Minibinder design against anaphase-promoting complex subunit 10

The target was anaphase-promoting complex subunit 10.

Target sequence: MQQDEDEGERREIGKLAVWSVSSAKPGNGVDLLRDASLETYWQSDGAQPHLVNIQFQKKVRLQLLAIYVDFKLDESYTPNKISVRTGNSFYDLREIKMVELAEPVGWVKVSLCPTDSKEYLRAFLVQLAVLSNHQNGRDTHIRQIKIYGPRQNAVIGHPFCFNTIDFSMRSSVR

Starting binder: QDEDEERFIEFLINAVVQQMRRIKEQNPGLSSEEIFEAAYQNHGSSFKQLAEEFGLSPEEFDEIAERIKERFQ

Folding the sequences together gives this model.
Amino acid sequence: MQQDEDEGERREIGKLAVWSVSSAKPGNGVDLLRDASLETYWQSDGAQPHLVNIQFQKKVRLQLLAIYVDFKLDESYTPNKISVRTGNSFYDLREIKMVELAEPVGWVKVSLCPTDSKEYLRAFLVQLAVLSNHQNGRDTHIRQIKIYGPRQNAVIGHPFCFNTIDFSMRSSVR
Amino acid sequence: QDEDEERFIEFLINAVVQQMRRIKEQNPGLSSEEIFEAAYQNHGSSFKQLAEEFGLSPEEFDEIAERIKERFQ
Repeated sequence: MQQDEDEGERREIGKLAVWSVSSAKPGNGVDLLRDASLETYWQSDGAQPHLVNIQFQKKVRLQLLAIYVDFKLDESYTPNKISVRTGNSFYDLREIKMVELAEPVGWVKVSLCPTDSKEYLRAFLVQLAVLSNHQNGRDTHIRQIKIYGPRQNAVIGHPFCFNTIDFSMRSSVR
Repeated sequence: QDEDEERFIEFLINAVVQQMRRIKEQNPGLSSEEIFEAAYQNHGSSFKQLAEEFGLSPEEFDEIAERIKERFQ
């Protein structure tokens, strides 16, 4: 039951990026965020906030960030508050979303569409910051991350970024 | 073309060097080699895999690692 990299009107764009993290336990590194396995996880081993950086060579249009977490397995390693930031560099990052998670199990989907505009947000850099974990845990686990932009195919014909996205993206109507 | 590949390599080098500078600021007692190893682990093997996906050999990746270390100095 693997994640679909492309889902209708959007395209998974993580393969266009260089991925890095603020810290990682040896053996539980940044590659495990992208290995298509829900059994493995990146684990931090440094100070909070724990960061995942997604850097693109060219500005990309952003639509959705999806992270897989599992409170039933990871307990105090499970994020409970995250901040999503975007910018052109590490020096001009701006928070675009703050999300609180209550004992999540599965894909958490964060819309990157602006609330006051139908235009896509464009950026060179997306940063996911884990600000805190459940049960006051220090280090964090995330098992997969996917990042989506709109399809560039002329046949698709959706020029605008919609704020409401169905939480079950793999088999849901958009 | 070869120019697009070199631009991507420069992008990777700058991203890693930027990480190394932050590591040094946070850990001023680490040697340059320790700083490089930490940055490499935080980019993981995906840095190397990305280079291979663009057609770089392991030997070319080692040359990129040397360029990173030189630029960091």

All structures and changes in binding were computed predictions, not laboratory measurements.

In trial 1, the binder took on Asp4 to Arg, Phe8 to Asp and Gly44 to Asp, and its predicted engagement was impaired. The variant could not be placed reliably on the target. In the starting baseline, Asp4 had no stable contact, Phe8 lay against target Val18, and Gly44 grazed target Val30 and Asp31. Repulsion between Asp44 and target Asp31 was a possible cause, though no edit was isolated.

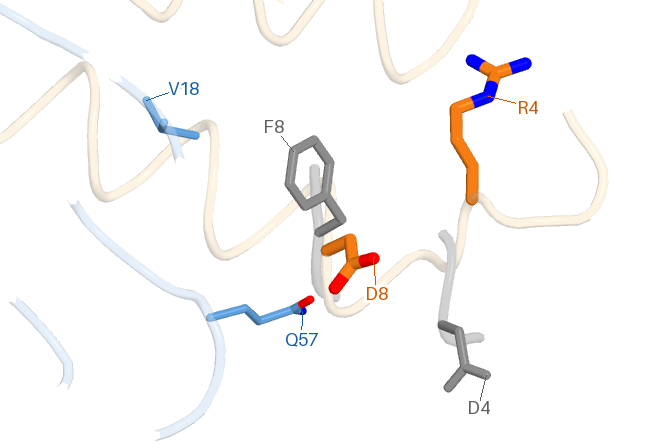
Phe8 to Asp and Asp4 to Arg on the baseline's pose with target Val18 and Gln57, showing old side chains gray, new ones orange and target residues blue. Here and below, any dashes link polar atoms that lie close in one sampled model; a bond that most other predictions lack is treated as absent in the text.

Trial 2 combined Phe8 to Asp, Gln18 to Asp and Gly44 to Lys, and the predicted effect on affinity was strongly beneficial. In the first helix, Asp8 traded packing on target Val18 for a hydrogen bond to target Gln57, which binder Arg7 now also packed against and bonded through its side chain. Asp18 lost the contact with target Phe90, while Lys44 only brushed target Val30 and Asp31. Since both trials included Asp8, it alone could not explain the earlier setback. All three edits entered the baseline.

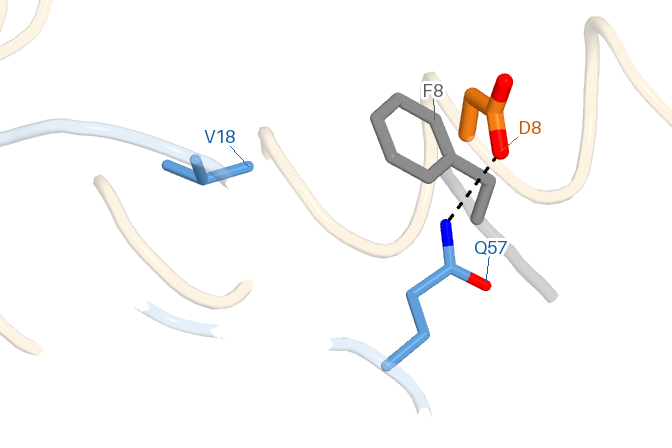
Phe8 to Asp with target Val18 and Gln57.

In trial 3's Arg22 to Ile variant, the modelled hold on the target was much weaker. Ile22 still touched target Phe90, but the binder shifted. Its Asp18 and Asn42 gained contacts, while Asn42 lost its backbone-to-backbone bond with target Val21 and Ser45 left target Val30 and Asp31. Arginine's long, flexible side chain may have reached the aromatic ring without displacing the second helix.

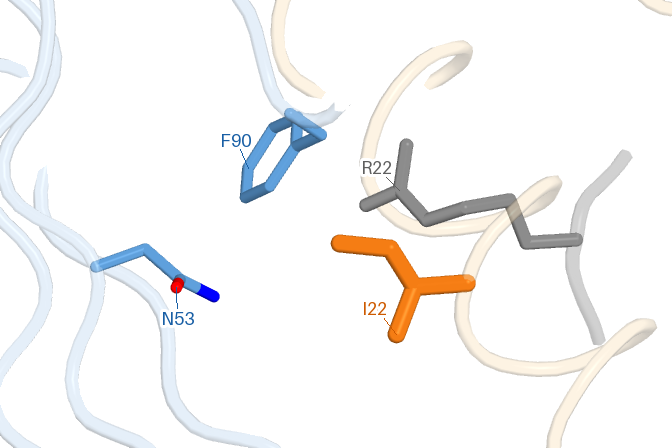
Arg22 to Ile with target Asn53 and Phe90.

With Asn42 to Asp in trial 4, engagement was predicted to be severely impaired. Asn42, in the second helix, had packed on target Val21 and shared a backbone hydrogen bond with it, but the variant had no dependable pose. The two side chains are similar in size, suggesting that negative charge or loss of the amide's hydrogen bond donor was responsible.

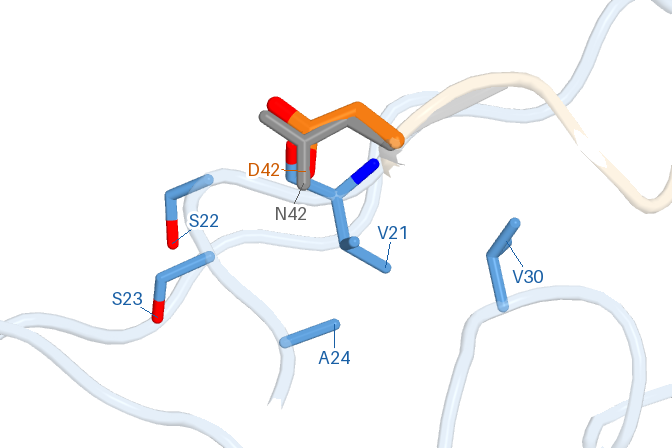
Asn42 to Asp on the baseline's pose, with target Val21, Ser22, Ser23, Ala24 and Val30.

For Arg7 to Glu, Asp8 to Glu and Gln41 to Asp in trial 5, the expected effect on affinity was highly detrimental. Arg7 and Asp8 had both bonded to target Gln57, and Gln41 had skimmed target Val30. No credible complex emerged. Reversing one partner's charge and lengthening the other may have disrupted the Gln57 contacts, although Asp41 could have contributed.

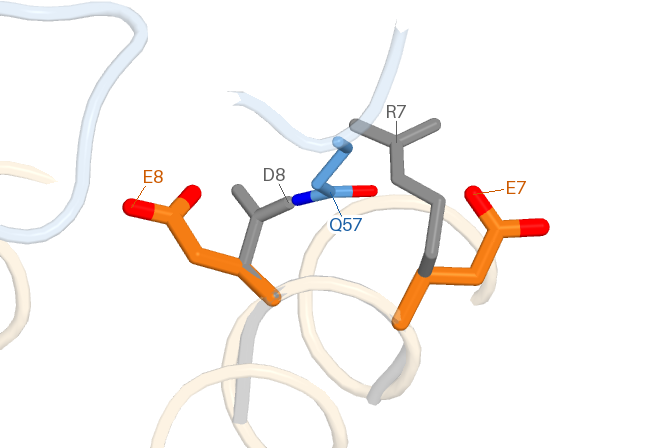
Asp8 to Glu and Arg7 to Glu on the baseline's pose, with target Gln57.

In trial 6's Gln19 to Ala variant, the computed hold was stronger. Gln19 had hydrogen-bonded to the backbone of target Val21. Ala19 made no lasting contact, but the side chain of binder Asn42 gained a bond to that backbone. Trimming the glutamine plausibly made room for a better-placed partner. Ala19 joined the baseline.

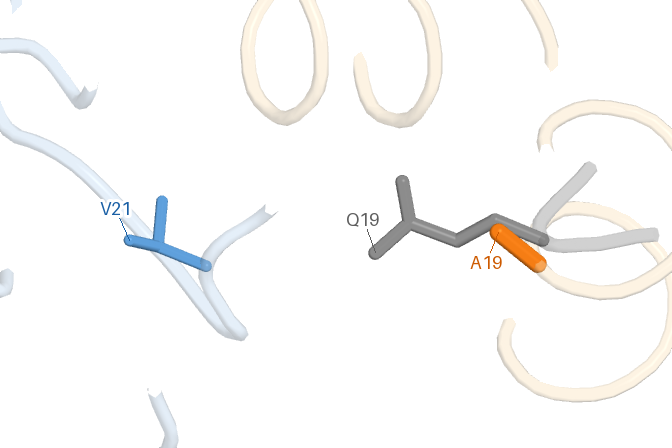
Gln19 to Ala with target Val21.

When trial 7 introduced Gln26 to His, Asn27 to Thr and Asn42 to Asp, predicted engagement fell sharply. The binder's placement became uncertain. Neither Gln26 nor Asn27 had kept contact with the target, whereas Asn42 bonded to target Val21 through both backbone and side chain. Asp42, already damaging alone, was the likeliest cause.

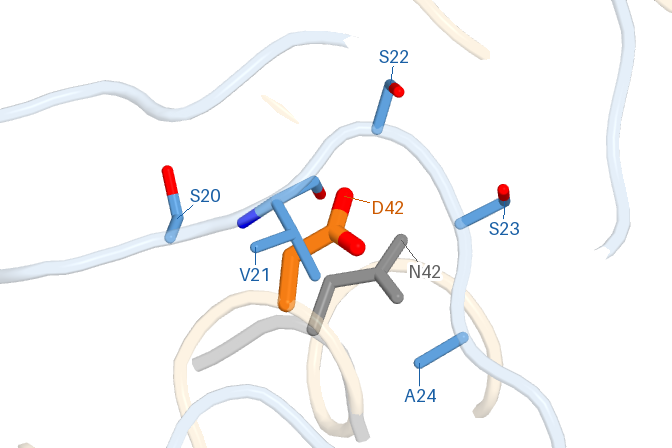
Asn42 to Asp on the baseline's pose, with target Ser20, Val21, Ser22, Ser23 and Ala24.

Trial 8 repeated Arg22 to Ile on the Ala19 baseline, and the predicted effect on affinity was very detrimental. Arg22 had rested on target Phe90, and this time no trustworthy pose was found. A branched hydrophobic side chain again seemed a poor substitute for arginine.

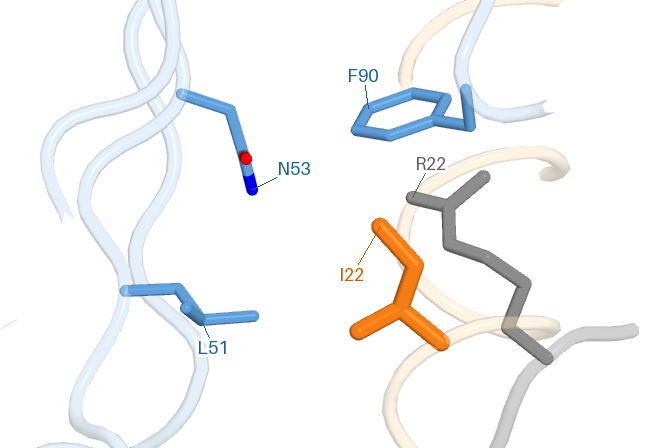
Arg22 to Ile with target Leu51, Asn53 and Phe90.

In trial 9's variant, with Asp8 to Ser, Phe11 to Leu and Ser45 to Val, the modelled hold was far weaker. The complex was poorly defined. Asp8 had bonded to target Gln57, Ser45 had lain against target Val30 and Asp31, and Phe11 had spanned target Val18, Gln55, Phe56 and Gln57. Leucine may have covered that patch less well than a flat ring, but the edits could not be separated.

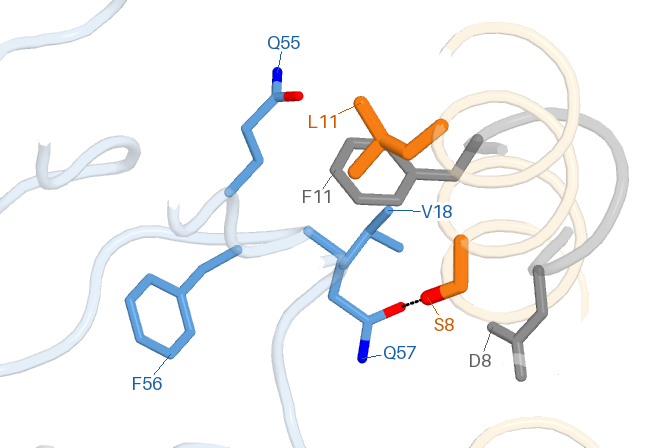
Phe11 to Leu and Asp8 to Ser with target Val18, Gln55, Phe56 and Gln57.

Once the binder took on Leu12 to Asn, Ser45 to Asn and Lys48 to Ala in trial 10, its expected engagement was greatly impaired. No convincing arrangement remained. Leu12 had made hydrophobic contact with target Val18, Ser45 had fitted against target Val30 and Asp31, and Lys48 had formed a salt bridge with that aspartate. Lost hydrophobic packing, crowding or lost charge pairing could each have mattered.

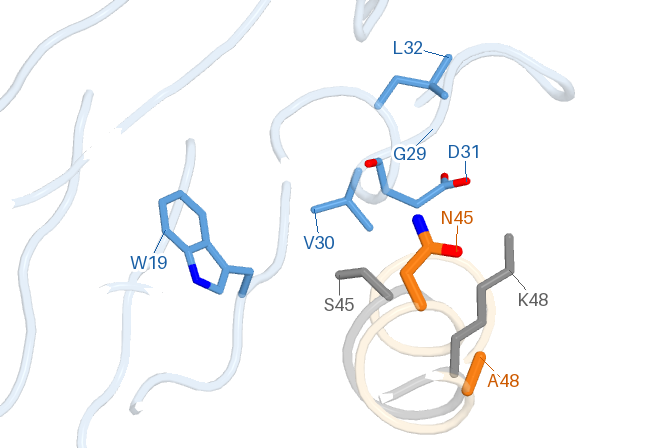
Ser45 to Asn and Lys48 to Ala on the baseline's pose, with target Trp19, Gly29, Val30, Asp31 and Leu32.

For Gln49 to Asp in trial 11, the computed effect on affinity was markedly detrimental. Gln49, in the second helix, had hydrogen-bonded to the backbone of target Lys15, while Asp49 made no persistent contact. Aspartate probably lacked the reach or the donor group for that bond.

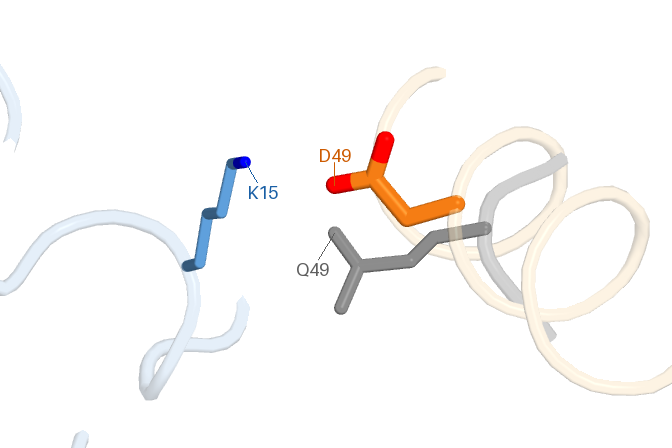
Gln49 to Asp with target Lys15.

In trial 12's variant, with Ala15 to Ser, Ser46 to Thr and Lys48 to Asn, the predicted hold was much weaker. Position 15 went from grazing target Val18 and Gln55 to hydrogen-bonding with Gln55. Thr46 kept serine's bond to the target Trp19 backbone and added packing on target Val18. Asn48, however, only brushed target Asp31. Losing the salt bridge may have outweighed those gains, though it was not tested alone.

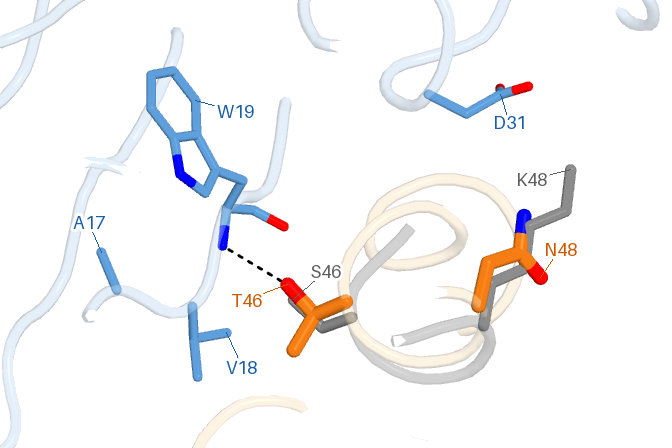
Ser46 to Thr and Lys48 to Asn with target Ala17, Val18, Trp19 and Asp31.

With Asn27 to Thr alone in trial 13, engagement was predicted to be enhanced. Neither residue at this loop position steadily touched the target, so contacts did not explain the gain. Thr27 was carried into the baseline, and the result further implicated the other edits in trial 7.

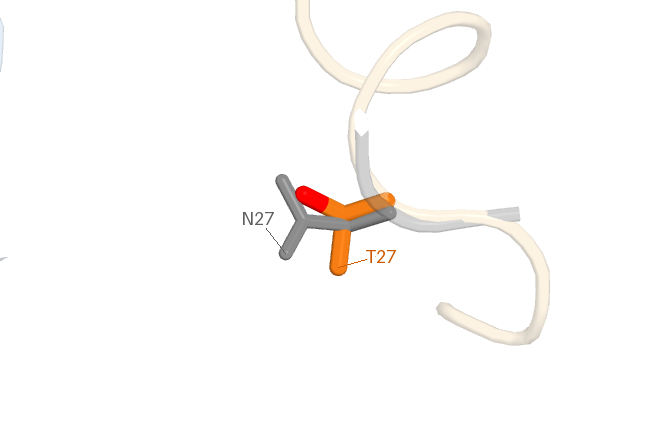
Asn27 to Thr, with no target residue close enough to draw.

Trial 14 combined Asn42 to Asp, Ala65 to Leu and Arg71 to Lys, and the expected effect on affinity was severely detrimental. Ala65 and Arg71, in the third helix, had no regular target contacts, while Asn42 had been anchored to target Val21. As with each earlier Asp42 variant, no reliable pose emerged, pointing again to that edit.

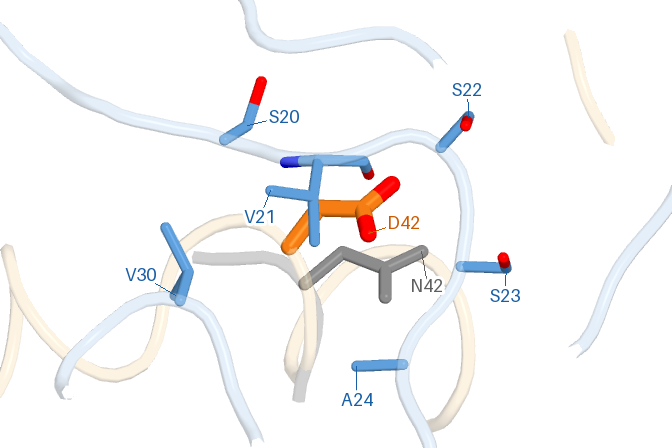
Asn42 to Asp on the baseline's pose, with target Ser20, Val21, Ser22, Ser23, Ala24 and Val30.

In trial 15's Asp18 to Phe variant, the modelled hold was far weaker. Asp18 had no stable contact to lose, yet the variant could not be positioned with confidence. The contacts left this unexplained, although a bulky ring near target Phe90 might have disturbed the fit.

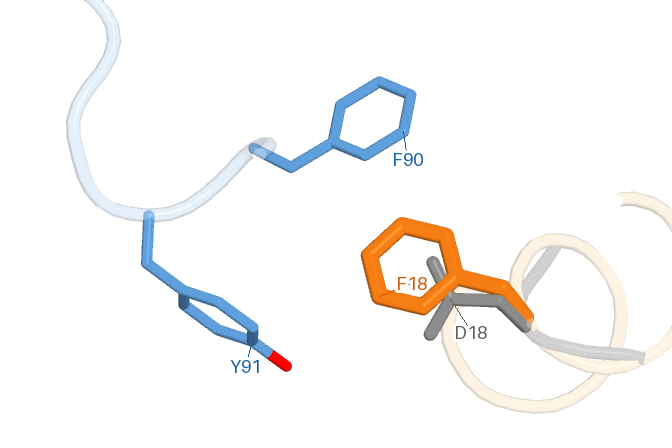
Asp18 to Phe on the baseline's pose, with target Phe90 and Tyr91.

The best design came from trial 13 and carried Phe8 to Asp, Gln18 to Asp, Gln19 to Ala, Asn27 to Thr and Gly44 to Lys. Its interface was modelled confidently, and its predicted binding was far better than at the start.

Final binder: QDEDEERDIEFLINAVVDAMRRIKEQTPGLSSEEIFEAAYQNHKSSFKQLAEEFGLSPEEFDEIAERIKERFQ

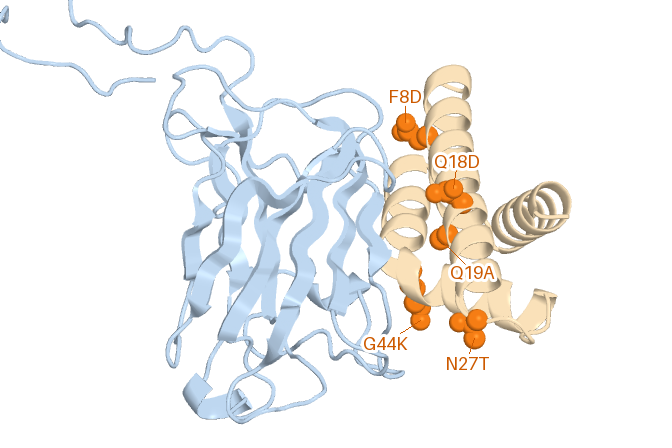
The final complex, with the target pale blue, the binder pale orange and side chains that differ from the start as orange spheres.

On the binder's first helix, the predictions favored hydrogen-bonding Arg7 and Asp8 at target Gln57, aromatic Phe11 and hydrophobic Leu12 over target Val18, and long Arg22 against target Phe90. On the second, they favored neutral polar side chains bonding to the target's backbone: Asn42 to Val21, Ser46 to Trp19 and Gln49 to Lys15. Binder His43 packed on target Ser20 and small Ser45 on target Val30 and Asp31. Positive charge near that aspartate also appeared useful, although the Lys48 salt bridge was not among the final contacts.

Single edits supported small Ala19 and loop Thr27 in the binder, while preferences at positions 7, 8, 11, 12, 44, 45, 46 and 48 rested on combined edits and were less certain. The clearest binder substitutions to avoid, according to the predictions, were aspartate at 42 or 49, isoleucine at 22 and phenylalanine at 18.